# Designing a nanobody against proteasome assembly chaperone 3

The target is proteasome assembly chaperone 3 from Ostreococcus, possibly a single domain of it.

Target sequence: MFPPRSGACACEIASVHTEFLITEYTDRVLVVATQIGKLGTVYHLRRDVPGELSLQRADADALADDEGLARCETLIGRRDDATLDACARRIGEVLFARGLEKPIVCALGLRSGCGLEAKRAVASTAIERASELLGIAQ

Starting nanobody (VHH), numbered sequentially along the chain: QVQLVEYGGGSVQAGGYLRLSCVASGSISGINLMGWYRQAPGKERELVASILGEEYTYYADSVKGRFTISRDNAKNTVYLQMNSLKPEDTAVYYCAALVLGRGLSEYWGQGTQVTVSS

Predicted structure:
């Protein structure tokens, strides 16, 4: 068996050198994005099972926004950084919507000055690089 | 450059235990994913366990609950504690490191033989 498929890239996001590592294990995917050369906060992202969300007795407007919803748990690091949490959730939501069945371990080591627009760019880059490695489109 | 050297292989009876060590020479700075792979005769190399940073560990289903990966960064060493060994665990065990920094660098040790007798 060949070692897990892995891909890496680097780019500038908001003029900050940012490195990405994507690794596919048998039963999960590892996504790393770092500006500081460290893991930062590590999240576990699970695909929310859409068929278990019944609209029969629930507020339909609240459930309409749950397509591709990722369940997000912090494994390592800070638990009080809402915009970083949102960055991780976005990565999971898009990849699950594109058909990824495996859970994701997502490590985000971003600079303290990384603003919301930069975090969105980090998420977009991670999504596209992971999609390329995993062979999932859209 | 990083060089990896495995220690601790050998022969043991089924049900026994071994502890493998992987000593890295040279500086591993930045993000690294270190792990153990094994290759049995006539089979493809397979991932056994990996550790990202100091805390996130991954195990193949075949070894969960029996093997434990850990690391000691002060000694630049990654360990694989192998308990409840089975004949099916017989293989050459390789240490590997994926190091992120100006691209992805992949390093492998030369391997150490583990033989488990019935």
């Amino acid at each position: 068996m060949f070692p897990p498929r892995s891909g890496a890239c680097a780019c500038e996001i908001a003029s900050v050198h940012t490195e990405f590592l994507i690794t596919e294990y048998t039963d999960r995917v590892l996504v790393v994005a770092t500006q500081i050369g460290k893991l930062g906060t590590v999240y576990h992202l699970r695909r929310d099972v859409p068929g278990e969300l019944s609209l029969q007795r629930a507020d339909a407007d609240a459930l309409a926004d749950d397509e591709g919803l990722a369940r997000c748990e912090t494994l390592i690091g800070r638990r009080d950084d809402a915009t970083l949490d949102a960055c991780a959730r976005r990565i999971g939501e898009v990849l699950f919507a594109r058909g990824l069945e495996k859970p994701i371990v997502c490590a985000l080591g971003l600079r303290s000055g990384c603003g919301l627009e930069a975090k969105r760019a980090v998420a977009s880059t991670a999504i596209e690089r992971a999609s390329e490695l995993l062979g999932i489109a859209q | 450059q990083v060089q990896l050297v495995e220690y601790g292989g050998g022969s043991v009876q089924a049900g026994g235990y071994l502890r493998l060590s992987c000593v890295a020479s040279g500086s591993i700075s930045g993000i690294n994913l270190m792990g153990w792979y094994r290759q049995a005769p006539g089979k493809e190399r397979e991932l056994v366990a990996s550790i990202l940073g100091e805390e996130y560990t991954y195990y193949a289903d075949s070894v969960k609950g029996r093997f434990t990966i850990s690391r000691d960064n002060a000694k630049n060493t990654v360990y694989l504690q192998m308990n409840s060994l089975k004949p099916e665990d017989t293989a050459v065990y390789y240490c590997a490191a994926l190091v992120l920094g100006r691209g992805l660098s992949e390093y492998w040790g030369q391997g150490t033989q583990v033989t488990v007798s019935s």

All structures and binding outcomes here are predictions from a computational model, and none has been measured.

1. What does Gly30Tyr do in the binder's CDR1, where the glycine only grazes target Gly37? Result: The variant underperforms the starting design in silico and is set aside. The tyrosine rests against target Glu19 and Gly37, so added contact is not enough here. The loop may depend on glycine's small size or backbone freedom.

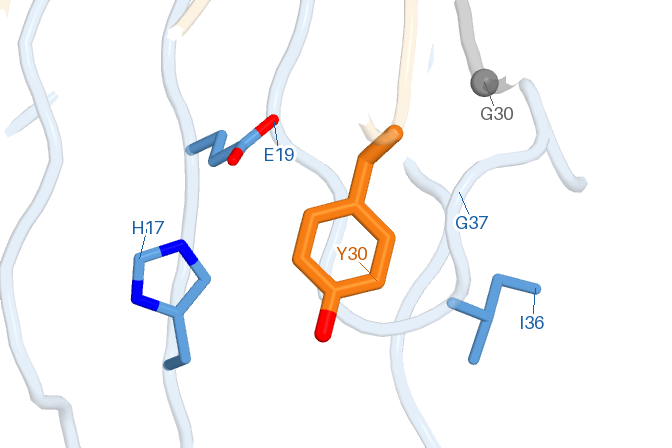
Gly30Tyr near target Glu19 and Gly37, with the old side chain in gray, the new one in orange and target residues in blue. Dashes in these pictures mark polar contacts in a single prediction; the text counts only contacts that most of the models share.

2. In CDR2, Tyr56 hydrogen-bonds to target Arg28 and lies against target Leu75 and Val105. How does Tyr56Leu fare? Result: Predicted affinity increases greatly, and this variant becomes the parent, the best design so far and the basis for further replacements. Leucine contacts target Val42 and Val105. Nearby, the backbone of binder Thr57 gains a hydrogen bond to target Arg28, while binder Tyr58 leaves that arginine and shifts its hydrogen bond from target Asp27 to Thr26. A compact aliphatic side chain probably fits this hydrophobic patch better than a ring and lets the neighboring backbone settle against the target.

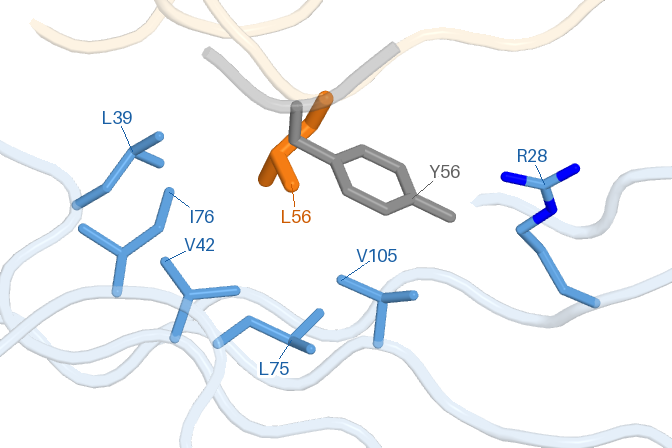
Tyr56Leu with target Arg28, Val42, Leu75 and Val105.

3. What follows from Gly101Ser/Gly103Ser in CDR3, where Gly101 brushes target Glu19 and Gly103 has no lasting contact? Result: The pair is predicted to be strongly deleterious and is dropped. Ser101 only skims target His17 and Glu19, and Ser103 stays clear of the target, although binder Tyr37 and Ala96 gain contact with target Phe2. The contacts do not explain the loss. Glycine can adopt backbone angles that are difficult for serine, so the loop's shape may suffer, but either replacement could be responsible.

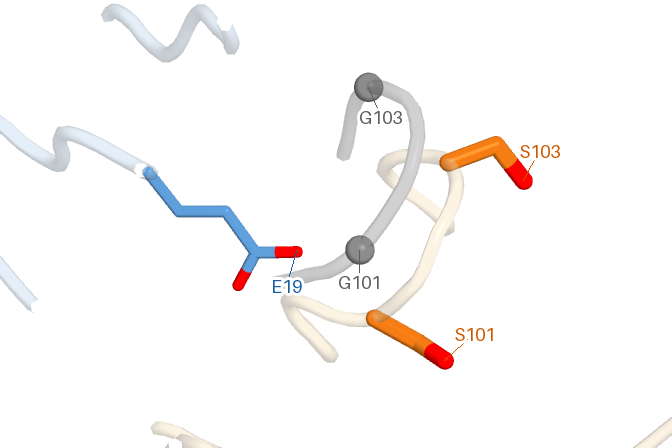
Gly101Ser/Gly103Ser with target Glu19.

4. Binder Leu56 sits against target Val42 and Val105, and Gly101 is at the edge of target Glu19. What is the effect of Leu56Phe/Gly101Arg? Result: This variant is computed to be unfavorable, so the parent stays. Phenylalanine keeps both valines and reaches target Leu39 and Ile76, while the arginine forms no salt bridge and only grazes Glu19. Binder Tyr37 also shifts from target Pro4 to Phe2. The outcome would fit a preference for leucine over a ring at 56, a need for glycine at 101, or both.

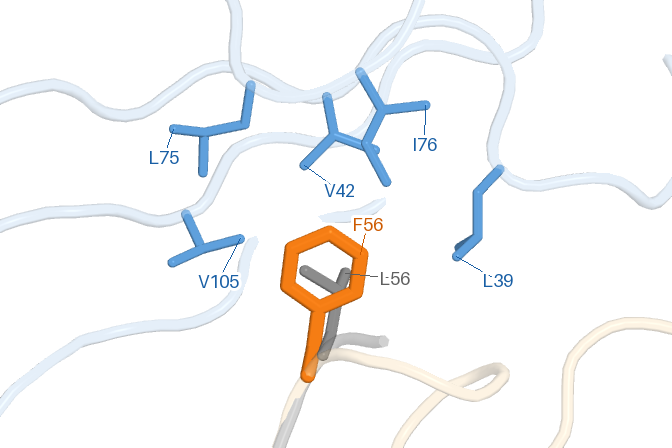
Leu56Phe among target Leu39, Val42, Leu75, Ile76 and Val105.

5. How does the design respond to Gly103His alone, at a CDR3 position with no persistent target contact? Result: Predicted affinity decreases, and the glycine is kept. Histidine does not engage the target either, and a salt bridge between binder Lys64 and target Asp27 disappears elsewhere. Since the serine pair also involved this position, a reasonable inference is that Gly103 serves the conformation of the loop.

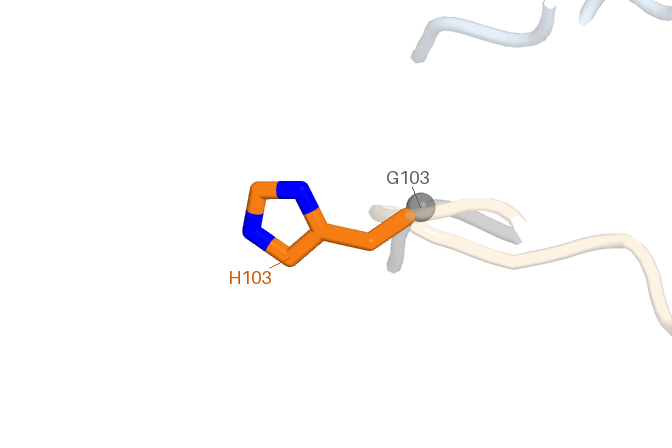
Gly103His, with no target residue close enough to be drawn.

6. What about Gly30Leu, an aliphatic replacement for the CDR1 glycine that lightly touches target Gly37? Result: The parent outperforms this variant in silico. Leucine finds no stable contact with the target. Tyrosine made contacts here and leucine does not, yet both fall behind, which suggests that the cost lies in giving up glycine.

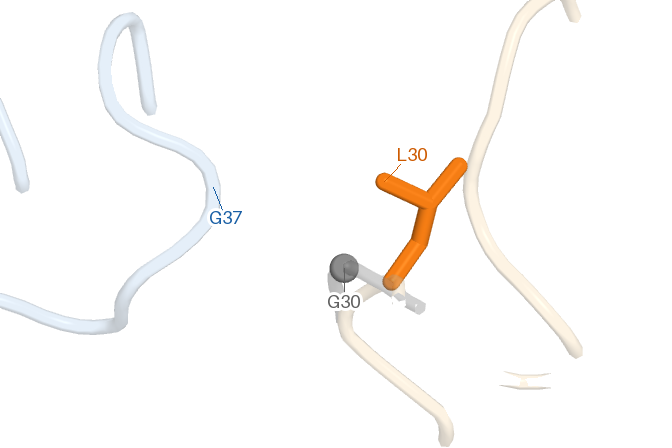
Gly30Leu near target Gly37.

7. Ile31 of CDR1 nestles against target Gly37, Lys38 and Leu39. What happens with its isomer, in Ile31Leu? Result: The replacement is predicted to be deleterious and is not kept. Leucine retains target Lys38 and Leu39 but loses Gly37, and the backbone hydrogen bond from binder Thr57 to target Arg28 also goes. Isoleucine branches closer to the backbone, and that shape probably matches this target loop better.

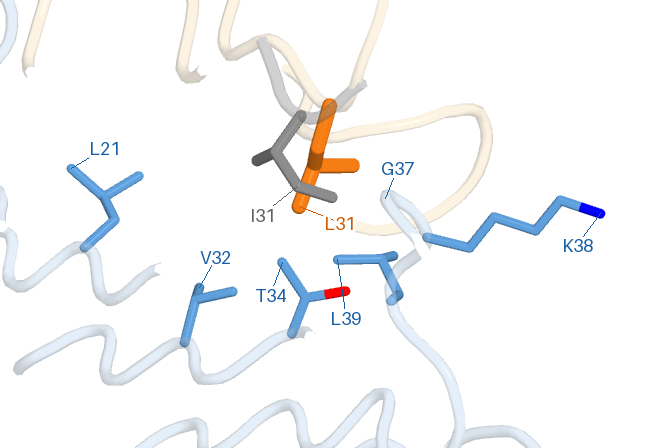
Ile31Leu with target Gly37, Lys38 and Leu39.

8. Where does Ser50Asp lead, given that this CDR2 serine hydrogen-bonds to target Tyr25? Result: The variant outperforms the parent in silico and takes its place. Aspartate keeps the hydrogen bond and also presses against the tyrosine. A carboxylate is a good acceptor for a phenolic hydroxyl, and the larger side chain may fill the space beside the ring more fully.

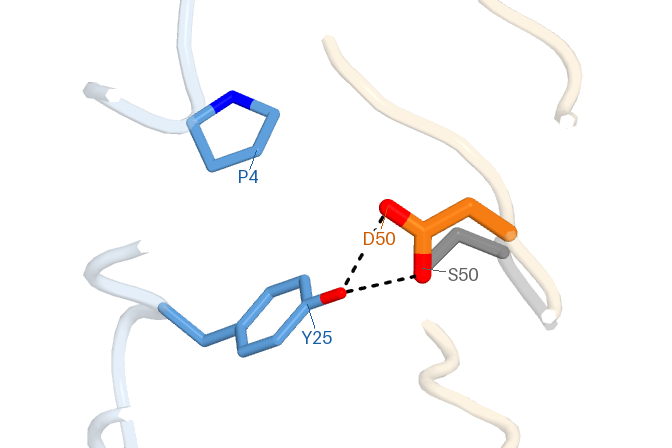
Ser50Asp with target Pro4 and Tyr25.

9. Tyr58 in CDR2 rests on target Tyr25 and hydrogen-bonds to target Thr26, while Leu100 in CDR3 covers target Glu19, Phe20 and Leu21. How does Tyr58Gln/Leu100Val compare? Result: Predicted affinity decreases, and neither replacement is carried forward. Glutamine still touches Tyr25 but hydrogen-bonds to target Arg28, which loses its bond to the backbone of binder Thr57 and now lies near the like-charged binder Lys64. Valine trades Phe20 for target Ala8, and binder Ile31 shifts from target Leu39 to Thr34. A disturbed network around Arg28 is a plausible cause, although the shorter side chain at 100 may contribute.

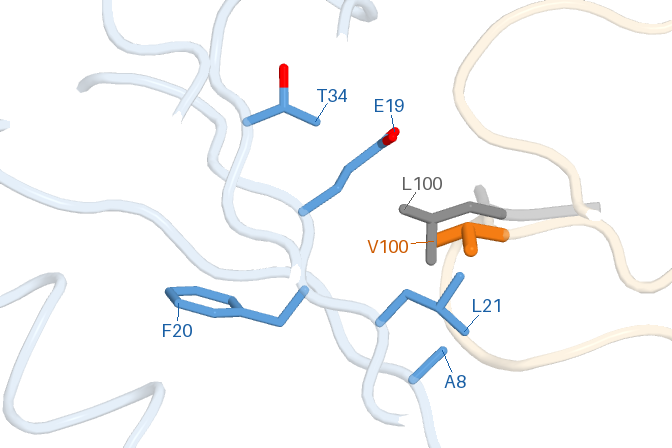
Leu100Val with target Ala8, Glu19, Phe20 and Leu21.

10. Binder Asp50 and Tyr58 both lie against target Tyr25, with hydrogen bonds to target Tyr25 and Thr26 respectively. What does Asp50Ser/Tyr58Phe do? Result: The combination underperforms in silico, leaving the parent in place. Serine keeps the hydrogen bond to Tyr25 without the close packing. Phenylalanine contacts target Tyr25 and Arg28, but the bond to Thr26 is gone. Serine has already ranked below aspartate at 50, so that reversal could account for the outcome, and the value of the Tyr58 hydroxyl remains uncertain.

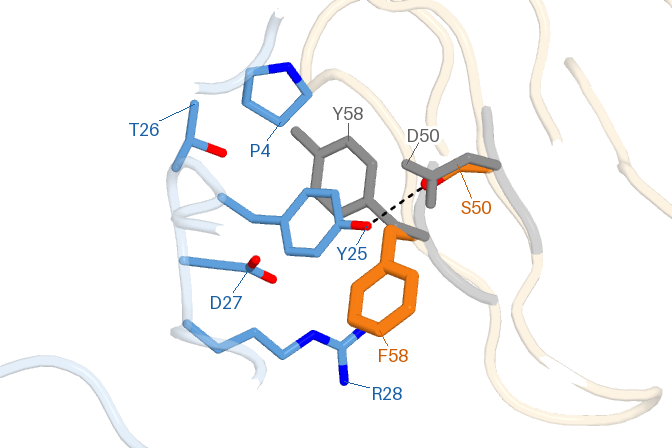
Asp50Ser/Tyr58Phe with target Tyr25, Thr26, Asp27 and Arg28.

11. What comes of Leu104Ala, which shortens a CDR3 side chain in contact with target Ser6, Ala8 and Leu21? Result: The replacement is predicted to be roughly neutral, and the parent keeps its leucine. Alanine only brushes Ala8, and binder Leu100 loses target Glu19 and Phe20. Meanwhile, binder Ile31 gains target Thr34, and binder Glu106 hydrogen-bonds to the backbone of target Phe2. These gains may offset the losses, or the leucine's contacts may be worth little.

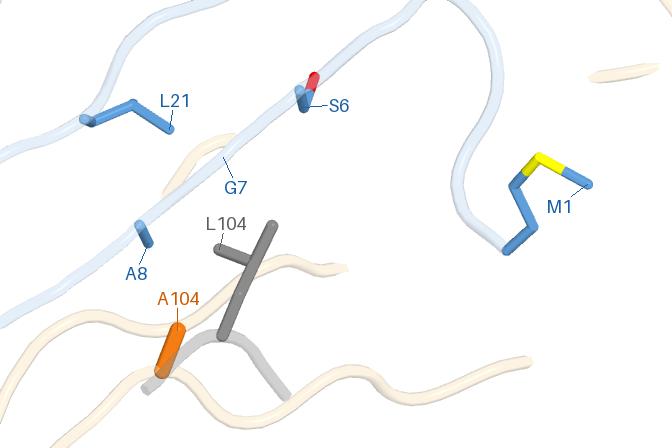
Leu104Ala with target Ser6, Ala8 and Leu21.

12. Binder Asp50 both touches the side chain of target Tyr25 and hydrogen-bonds to it. What is the outcome of Asp50Gly? Result: Glycine is computed to be unfavorable, so aspartate stays. The position no longer holds any consistent contact with the target. Of the residues tried here, the one that supplies both a hydrogen bond and packing does best, suggesting that Tyr25 rewards a close polar partner.

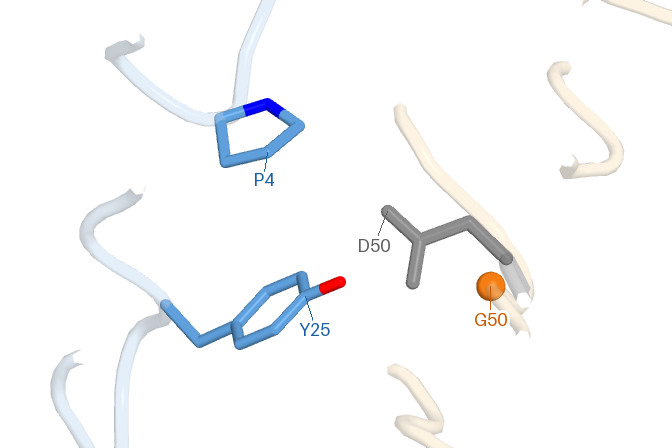
Asp50Gly with target Pro4 and Tyr25.

13. How does Leu52Ile fare in CDR2, where the leucine meets target Leu30 and Leu39? Result: Predicted affinity is essentially unchanged, and the parent is retained. Isoleucine contacts the same target leucines. This hydrophobic patch seems less particular about branching than the site occupied by binder Ile31.

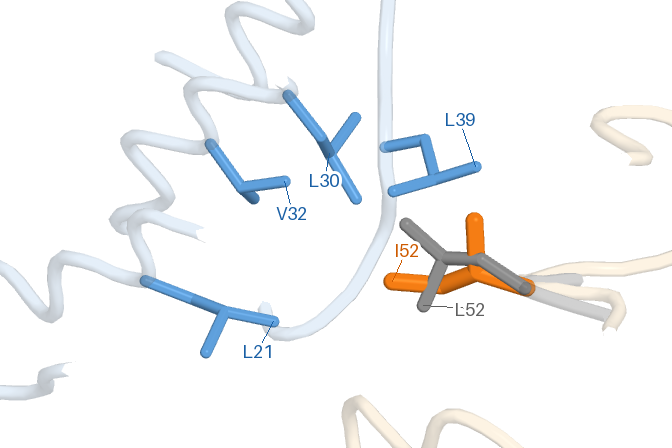
Leu52Ile with target Leu30 and Leu39.

14. What does Tyr58Gly do on its own, removing the binder ring that lies on target Tyr25 and the hydroxyl that bonds to target Thr26? Result: Predicted affinity decreases sharply, and the variant is discarded. Glycine makes only glancing contact with target Arg28, and a new contact between binder Ile31 and target Thr34 does not compensate. The lost aromatic packing and hydrogen bond probably matter, and glycine may also loosen the binder's strand.

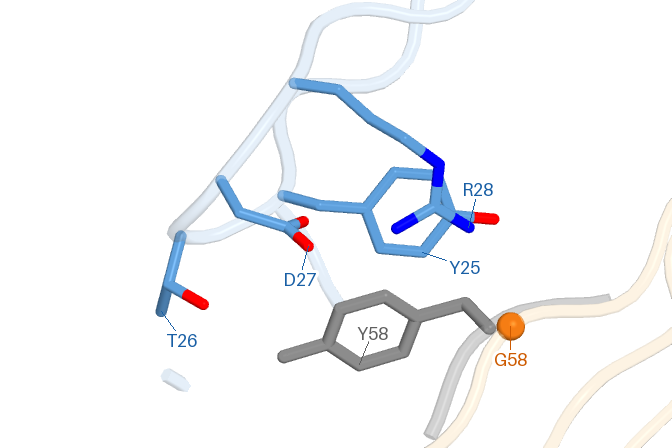
Tyr58Gly with target Tyr25, Thr26, Asp27 and Arg28.

15. Leu33 in CDR1 skims target Thr23 and Tyr25, and Leu98 in CDR3 skims target Ser6. What is the effect of Leu33Ile/Leu98Gly? Result: The pair is predicted to be beneficial and becomes the new parent. Ile33 lies against target Phe2, which Gly98 lightly touches, while binder Leu104 loses target Ala8. Removing a bulky leucine may make room for the target's N-terminus to meet the isoleucine. Neither replacement is tested alone, so the credit belongs to the pair.

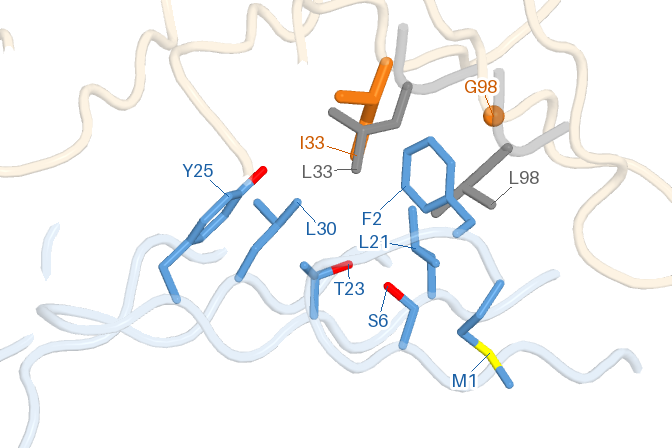
Leu33Ile/Leu98Gly with target Phe2, Ser6, Thr23 and Tyr25.

16. What happens with Ala97Pro at the base of CDR3, where the alanine makes slight contact with target Phe2? Result: This variant underperforms by a wide margin in silico and is not adopted. Proline has no lasting target contact, and the interface rearranges. Binder Ile31, Tyr58 and Leu104 lose target Leu39, Asp27 and Leu21 respectively, while binder Ile33, Arg45 and Leu56 gain target Leu21, Phe2 and Leu39. Proline restricts the backbone and lacks an amide hydrogen, so it probably distorts the strand leading into CDR3.

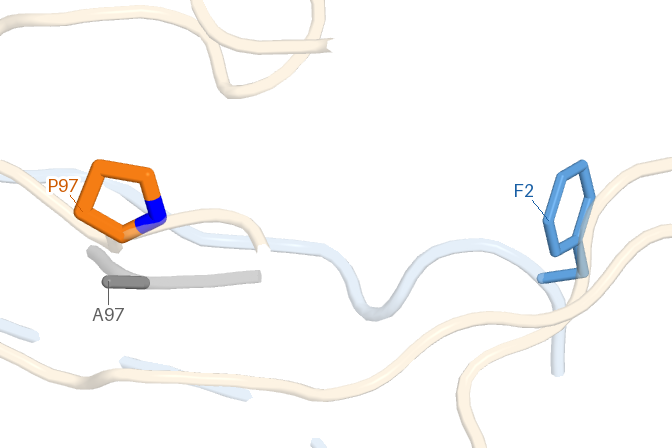
Ala97Pro near target Phe2.

The best design overall is variant 15, which carries Leu33Ile/Ser50Asp/Tyr56Leu/Leu98Gly. It far outperforms the starting nanobody in silico, and its interface is predicted with confidence.

Final sequence: QVQLVEYGGGSVQAGGYLRLSCVASGSISGINIMGWYRQAPGKERELVADILGEELTYYADSVKGRFTISRDNAKNTVYLQMNSLKPEDTAVYYCAAGVLGRGLSEYWGQGTQVTVSS

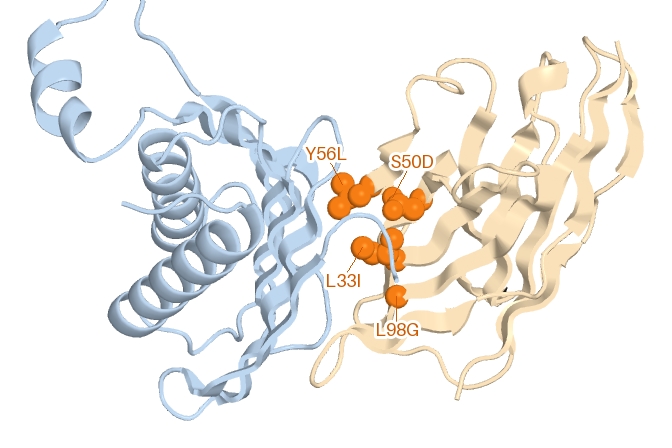
The whole final complex, with the target in pale blue, the binder in pale orange and the side chains that differ from the start as orange spheres.

What does this target want from a binder? The predictions favor a CDR2 closely fitted to the target's stretch from Tyr25 to Arg28 and the hydrophobic surface beside it. Binder Asp50 and Tyr58 engage target Tyr25, with Tyr58 also bonding to target Thr26. The backbone of binder Thr57 holds target Arg28, and binder Lys64 pairs with target Asp27. Aliphatic side chains suit the hydrophobic surface, with leucine at binder position 56 against target Val42 and Val105, and leucine or isoleucine at 52 against target Leu30 and Leu39.

In the other loops, the predictions favor isoleucine at binder position 31 against target Gly37, Lys38 and Leu39, and the combination of binder Ile33 and Gly98 near target Phe2. Binder Leu100 and the backbone of Arg102 meet the target strand around Glu19, while binder position 104 tolerates alanine.

The predictions argue against glycine at binder positions 50 or 58, tyrosine at 56 and proline at 97. They also favor keeping the binder's glycines at 30 and 103, and perhaps at 101, which is replaced only in combinations. These glycines make little or no contact with the target but probably help their loops take the right shape.